# Designing a minibinder for 5-formyltetrahydrofolate cyclo-ligase

The target is 5-formyltetrahydrofolate cyclo-ligase from Actinomycetes.

Target sequence: MSTQARVLPDTSSLAASDAKEQLRQVLRRHRATHHRHPEHGHNSTCQQLTAHILQAIAGMSTVAAYVSVSHEPCTRLLLEQLEGTGTAVLLPVLGPQLTRSWGYFRGVADLAERSPGRPPEPSGEVLPATAIADAEAVIVPALAVDRSGRRLGQGGGWYDRVLPLRRRGTPIFAVVHDDELVTQPLPGQPHDAPVDAVITPDEWFLLEGSAFAGGAADHHRD

Starting binder: MRYRKHLRGLTDEKLEARAKQLSKVMDALKRKIEKRGPEGAWPWFYNAASERHAQVLAELERRRR

The two are predicted to dock like this:
């Protein structure tokens, strides 16, 4: 079954912040009706997505990721499969004074909702935002991604502030549903860090604007 | 240096599992390159996996001495 990219409303007459919020509302509404998660277990869509993410991060020592909520593409199976492998996983944690912080994943049983309305968090040491520099890849949520690598997030600005703190050369992988790699340009700011790859249940690939999208001759030399 | 230090902290069992995982991923990426051609990002991911695979095997060999 082929999945076509969503057609988004035309927001070109709106200021960027208003355009983003209108698009978020449309995308969230679509997710609520079309992208449900099973109440028990992991469906084939979650299994396919997990397999693609595992290919993208294979063998890495540390990755930054997140705990999926609501109608987001599932990262729960990914976390189950990374448990005990030796790969360290940084997860978002709300630190003192609501600071953007990290914590190491300690296992699925350790994850708990520690603040109302926020994703489950690991226990243990709260690390500063700069801990993202330990990651060899950063897996980020998005409501949509365009072909240039612009990402429309949930609206809190958290990733826009932490992504610049990653080590140079660290790829950013956005996880979206199959119909959320859109062909229309998304509103964005000049300093937003573009994503390097999109990962969906059906497929994953580097985007044309990625620093890593060079041909084989640009890679390692044969 | 950082990756090599990371590997030295893993058990033999975890290293062997990682080598097997990387071998499977390299095979899958090779199939994507064959299907989609050598252009694009797939060679980069294959080469990165291959480099990690070689370092895992080298650490396993080091431990056997």
């Amino acid at each position: 079954m082929s999945t076509q990219a969503r057609v988004l409303p035309d927001t070109s007459s709106l200021a960027a912040s208003d355009a983003k919020e209108q698009l978020r509302q449309v995308l969230r509404r679509h997710r609520a009706t079309h992208h449900r998660h099973p109440e028990h277990g992991h469906n084939s869509t979650c299994q396919q997505l997990t397999a693609h993410i595992l290919q993208a991060i294979a063998g890495m020592s540390t990755v930054a990721a997140y705990v999926s909520v609501s109608h987001e593409p599932c990262t729960r199976l990914l976390l189950e499969q990374l448990e005990g492998t030796g790969t360290a996983v940084l997860l978002p944690v709300l630190g003192p004074q609501l600071t953007r912080s990290w914590g190491y994943f300690r296992g699925v049983a350790d994850l708990a909702e520690r603040s109302p309305g926020r994703p489950p968090e690991p226990s243990g040491e709260v690390l500063p935002a700069t801990a993202i520099a330990d990651a060899e890849a950063v897996i980020v949520p998005a409501l949509a991604v365009d072909r240039s690598g612009r990402r429309l997030g949930q609206g809190g600005g958290w990733y826009d502030r932490v992504l610049p703190l990653r080590r140079r050369g660290t790829p950013i992988f956005a996880v979206v549903h199959d119909d959320e790699l859109v062909t229309q340009p998304l509103p964005g700011q000049p300093h937003d860090a573009p994503v390097d790859a999109v990962i969906t249940p059906d497929e994953w690939f580097l985007l044309e604007g990625s620093a890593f999208a060079g041909g084989a001759a640009d890679h390692h030399r044969d | 240096m950082r990756y090599r230090k990371h590997l030295r902290g893993l058990t033999d069992e975890k290293l062997e599992a990682r080598a097997k995982q990387l071998s499977k991923v390299m095979d899958a990426l090779k199939r994507k390159i064959e299907k989609r051609g050598p252009e694009g990002a797939w060679p980069w991911f294959y080469n990165a996996a291959s480099e990690r695979h070689a370092q895992v095997l080298a650490e396993l060999e080091r431990r056997r001495r």

All structures here are modeled, and every effect on binding is a computed estimate that no experiment has tested.

## 1. L10V

How does L10V, in the binder's first loop, compare with the incumbent (the best design so far)?

Result: The mutation is predicted to be strongly deleterious. L10 grazes target G86, and the shorter valine loses that contact. Binder K14 settles against target T85, but binder R18 loses its hydrogen bond to target T87, so the damage may extend beyond the loop.

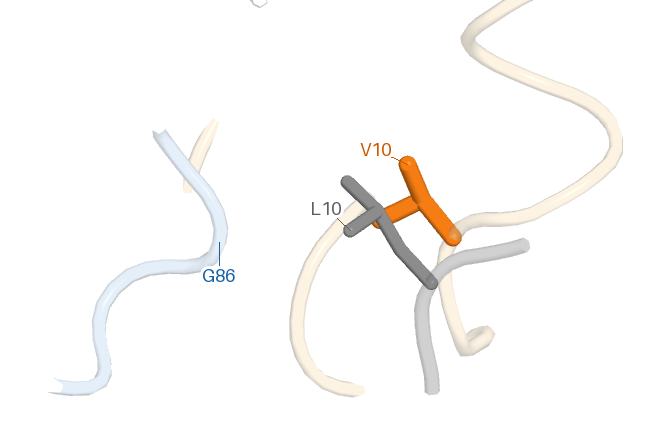
L10V near target G86, with the old side chain gray, the new one orange and target residues blue. Only one of the repeated predictions is pictured each time, with dashes for its possible hydrogen bonds; the text goes by what most predictions agree on, which may be fewer bonds.

## 2. N47H

What does N47H do in the binder's third helix?

Result: It is predicted to be neutral, and the incumbent stays. Neither polar side chain makes lasting contact with the target.

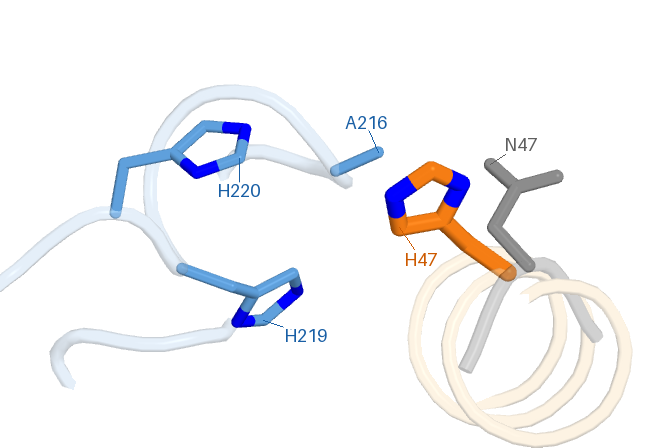
N47H with target A216, H219 and H220.

## 3. N47F

What about phenylalanine at the same position, N47F?

Result: This mutation is expected to hurt badly. The candidate cannot be placed reliably on the target. Since N47 has no stable contact to lose, the contacts leave this unexplained, though the site may prefer polar side chains.

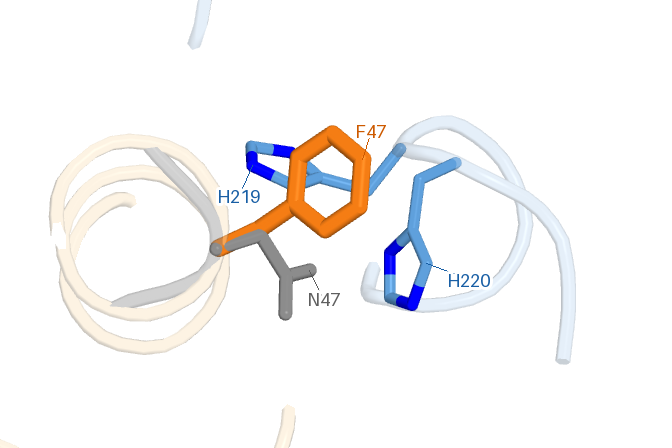
N47F overlaid on the incumbent's pose, with target H219 and H220.

## 4. F45L

How does F45L, also in the third helix, fare?

Result: The prediction is severely damaging. F45 nestles against F173, W204 and L206, hydrophobic residues on the target's strands. With leucine, the binding mode becomes uncertain, suggesting that this patch needs a broad aromatic ring.

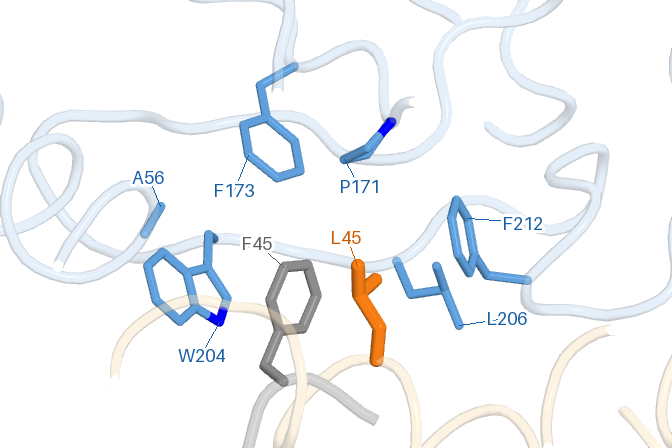
F45L with target A56, P171, F173, W204, L206 and F212.

## 5. F45I

What happens with the β-branched isomer of leucine, in F45I?

Result: It is predicted to be deleterious, though less so than leucine. Isoleucine still reaches target W204 but loses F173 and L206. Hydrophobicity alone seems insufficient without phenylalanine's size and shape.

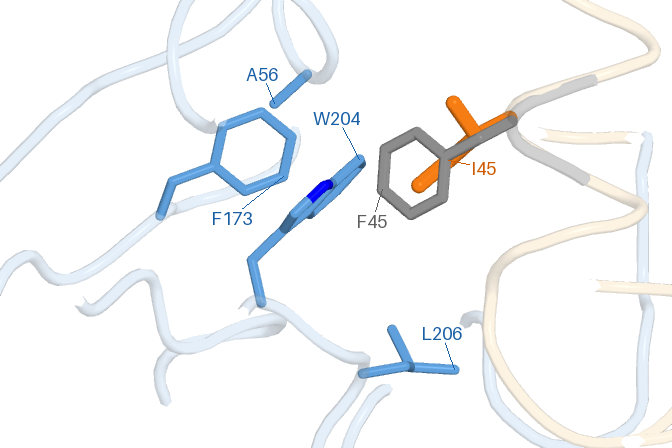
F45I with target A56, F173, W204 and L206.

## 6. L29Y

What is the effect of L29Y in the binder's second helix?

Result: Tyrosine is predicted to be tolerated, without displacing the incumbent. It preserves leucine's contact with target W204, leans against target Q55 and hydrogen-bonds to that residue's backbone.

Elsewhere, binder K14 meets target T85, binder Q21 meets target A58, and binder R18 bonds to the backbone of target M60. However, the salt bridge from binder R36 to target E203 disappears, and the gains and loss may cancel.

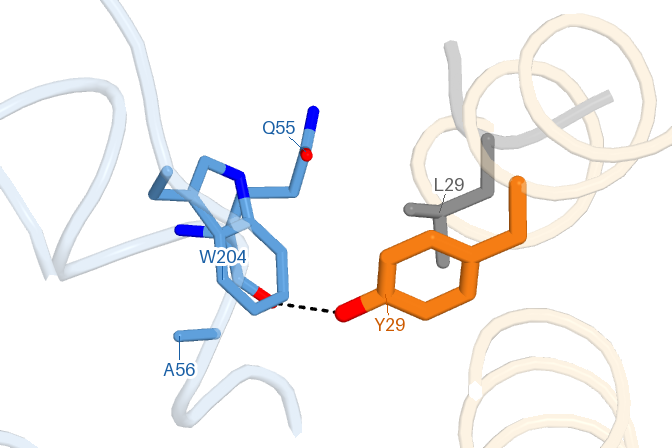
L29Y with target Q55, A56 and W204.

## 7. K14A

What follows from shortening a lysine in the second helix with K14A?

Result: The mutation is expected to hurt. K14 brushes the target loop at G84, T85 and G86, while alanine only skims T85. Even light contact from a long side chain may be useful here.

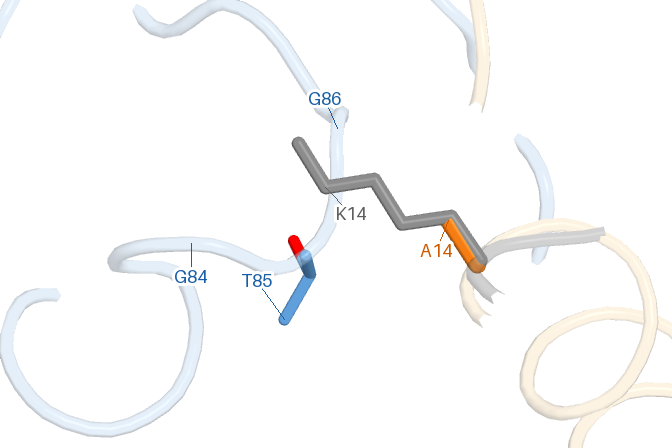
K14A with target G84, T85 and G86.

## 8. L29K

How does the binder respond to the positive charge of L29K?

Result: A strongly deleterious effect is predicted. L29 rests against target W204, but the lysine candidate has no dependable docked position. Because tyrosine is tolerated, this site probably accepts bulk more readily than a positive charge.

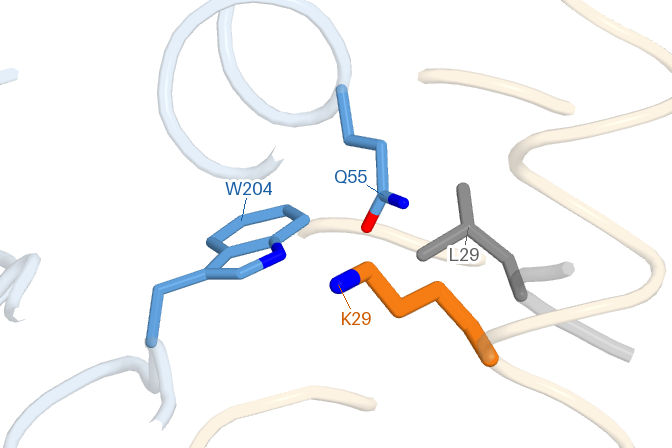
L29K with target Q55 and W204.

## 9. V25L

What does one extra carbon do in V25L, midway along the second helix?

Result: It is predicted to be highly damaging. V25 fits against target Q55 and A58, whereas leucine leaves the complex poorly defined. There may be little spare room here.

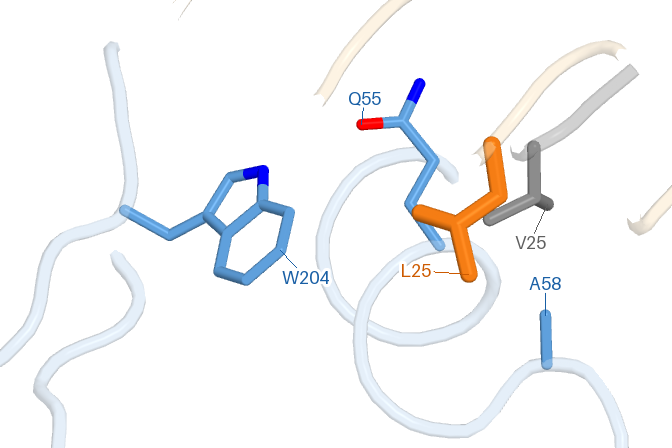
V25L with target Q55, A58 and W204.

## 10. L10P

How does proline fare in the binder's first loop, as L10P?

Result: L10P is expected to hurt. The light contact with target G86 vanishes, and the binder docks differently. Proline restricts the backbone, but valine's result suggests that losing leucine's reach also matters.

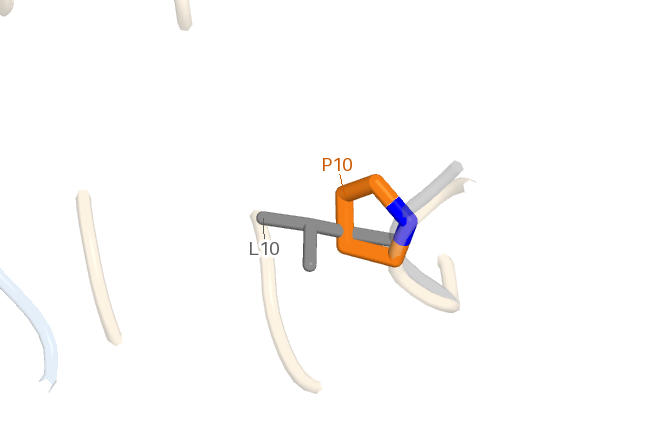
L10P with the old binder overlaid on the new pose and no target residue close enough to draw.

## 11. P43S

What happens when P43S removes a proline early in the third helix?

Result: The mutation is predicted to be deleterious. Neither residue consistently touches the target, yet the binder takes a different pose. Proline's rigidity may help position its binder neighbors W42, W44 and F45.

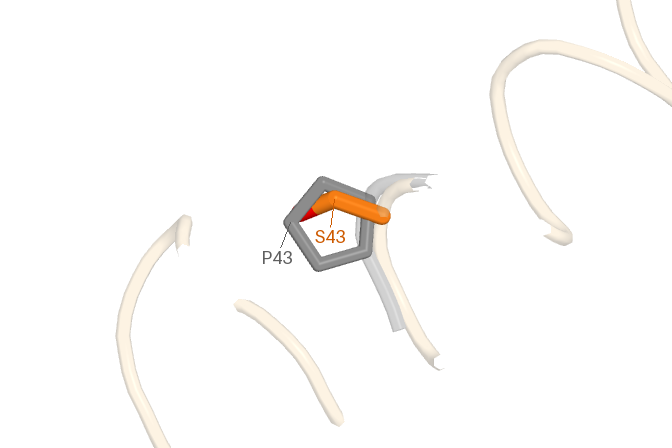
P43S with the old binder overlaid on the new pose and no target residue within drawing range.

## 12. K14S

What does a small polar side chain do at binder position 14, in K14S?

Result: Serine is predicted to be damaging. The light contacts with target G84–G86 are gone, and binder R18 trades its hydrogen bond to target T87 for one to the M60 backbone. Like alanine, serine is probably too short.

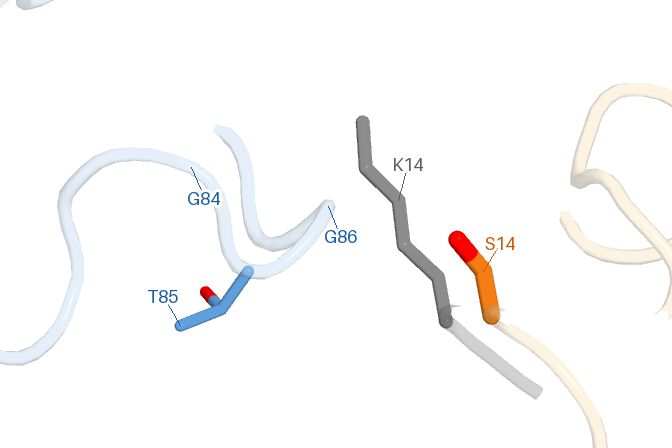
K14S with target G84, T85 and G86.

## 13. K24E

What is the effect of reversing a charge in the second helix with K24E?

Result: K24E is predicted to be beneficial, and this candidate becomes the incumbent. Neither side chain holds a contact with the target, so direct interactions do not explain the gain. Glutamate might stabilize this lysine- and arginine-rich helix or improve the overall charge balance.

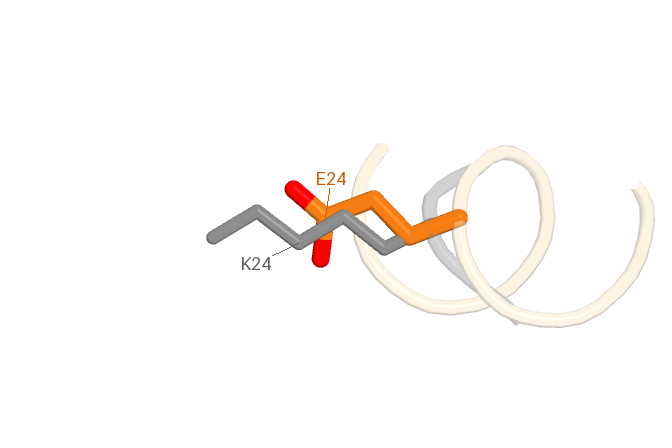
K24E, with no target residue near enough to draw.

## 14. R18L

With K24E in place, how does R18L in the same helix fare?

Result: It is expected to hurt severely. R18 lies against target G59 and hydrogen-bonds to both the G59 backbone and target T87. Leucine's side chain can form neither bond, which may be why no convincing complex emerges.

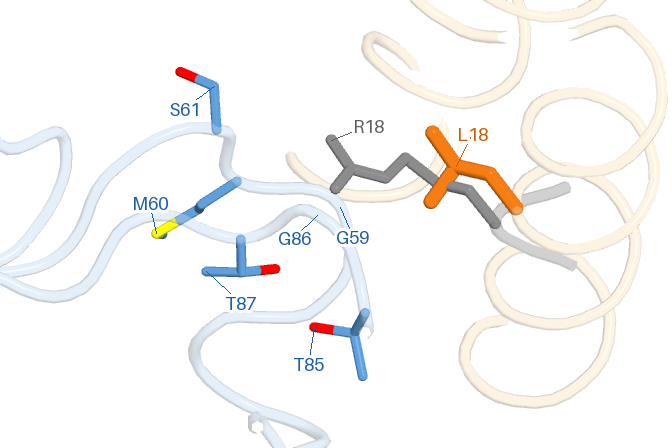
R18L with target G59, M60, S61, T85, G86 and T87.

## 15. V25I

What if binder position 25 grows but keeps its β-branch, as in V25I?

Result: The mutation is predicted to be strongly deleterious. Valine's fit against target Q55 and A58 gives way to an uncertain placement of the binder. Leucine and isoleucine each add one carbon, so size is the likely problem.

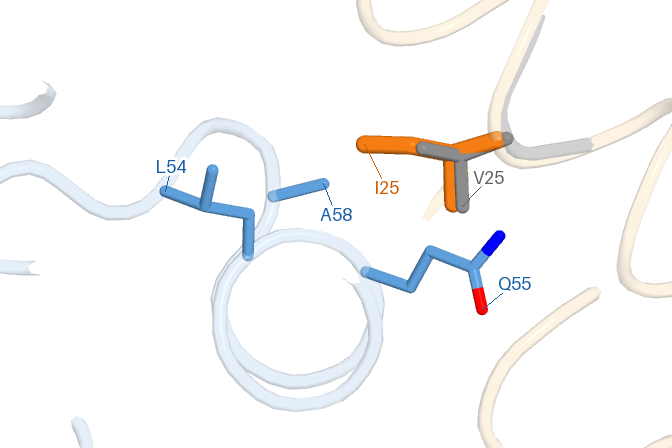
V25I overlaid on the incumbent's pose, with target L54, Q55 and A58.

## 16. A41G

What does removing a methyl group with A41G do in the loop before the third helix?

Result: The mutation is expected to help, and the incumbent now carries both K24E and A41G. Alanine presses against target L206, while glycine only grazes it, and binder W44 loses contact with target G215. These losses do not account for the gain, but glycine's backbone freedom may let the loop sit more comfortably.

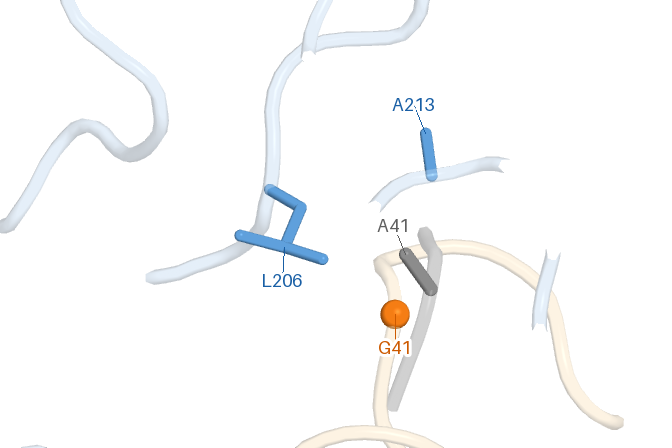
A41G with target L206 and A213.

## 17. W44S

How does W44S, in the third helix, compare with this incumbent?

Result: Serine is predicted to be very damaging. W44 covers target P171, L206 and F212, whereas serine merely brushes A213. The binder shifts, separating its Y3 from target S61 and its R52 from target M60. The large ring appears to steady the whole interface.

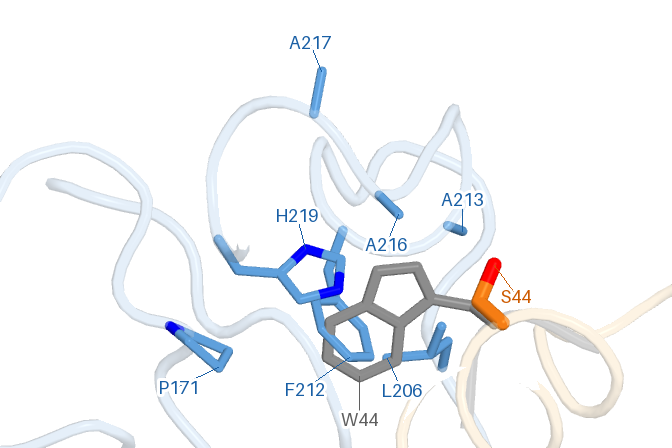
W44S with target P171, L206, F212, A213, A216, A217 and H219.

## 18. Q21T

What does Q21T change in the second helix?

Result: Its predicted effect is neutral, so the incumbent stays. Threonine gives up glutamine's faint contacts with target L54, A58 and G59, which apparently contribute little.

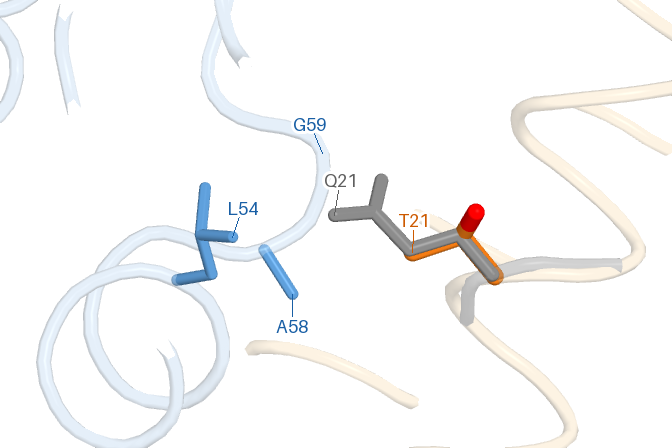
Q21T with target L54, A58 and G59.

## The best design

Final binder: MRYRKHLRGLTDEKLEARAKQLSEVMDALKRKIEKRGPEGGWPWFYNAASERHAQVLAELERRRR

The best design carries K24E and A41G. It is predicted to be a large improvement on the start, with a confidently modeled interface.

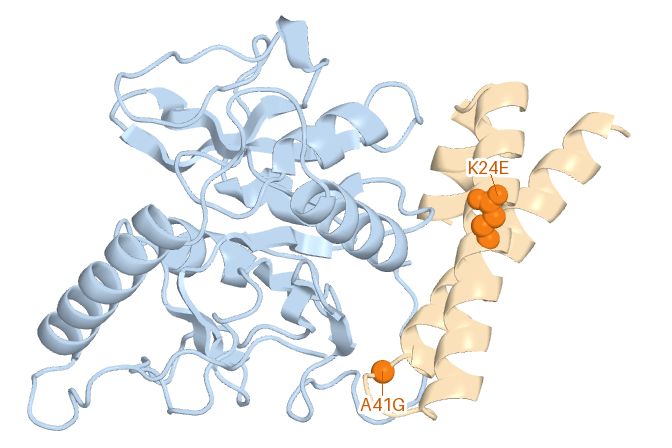
The final complex, with the target pale blue, the binder pale orange and the side chains that differ from the start as orange spheres.

## What this target wants

The predictions favor large aromatic side chains on the target's hydrophobic patch. Binder F45 covers target A56, F173, W204 and L206, and binder W44 covers P171, L206 and F212. Binder position 29 meets target W204 and accepts leucine or tyrosine.

Along the target's Q55–G59 stretch, they favor a compact valine at binder position 25 and a long hydrogen-bond donor, arginine, at 18. Beside the target's G84–G86 loop, binder L10 and K14 do better than shorter replacements.

Other modeled contacts go untested by mutation. Binder W42 rests against target W204 and F205, binder L22 against A58 and G59, and binder Y3 and H6 against S61. Binder Y3 and G40 hydrogen-bond to the backbones of target G59 and L206, respectively. Binder R2 and R52 form salt bridges with target D134 and E136, respectively.

At binder positions with little direct contact, the predictions favor glutamate at 24, glycine at 41 and proline at 43. They argue against shrinking binder W44 or F45, enlarging V25, removing R18's hydrogen bonds, or placing lysine at 29 or phenylalanine at 47.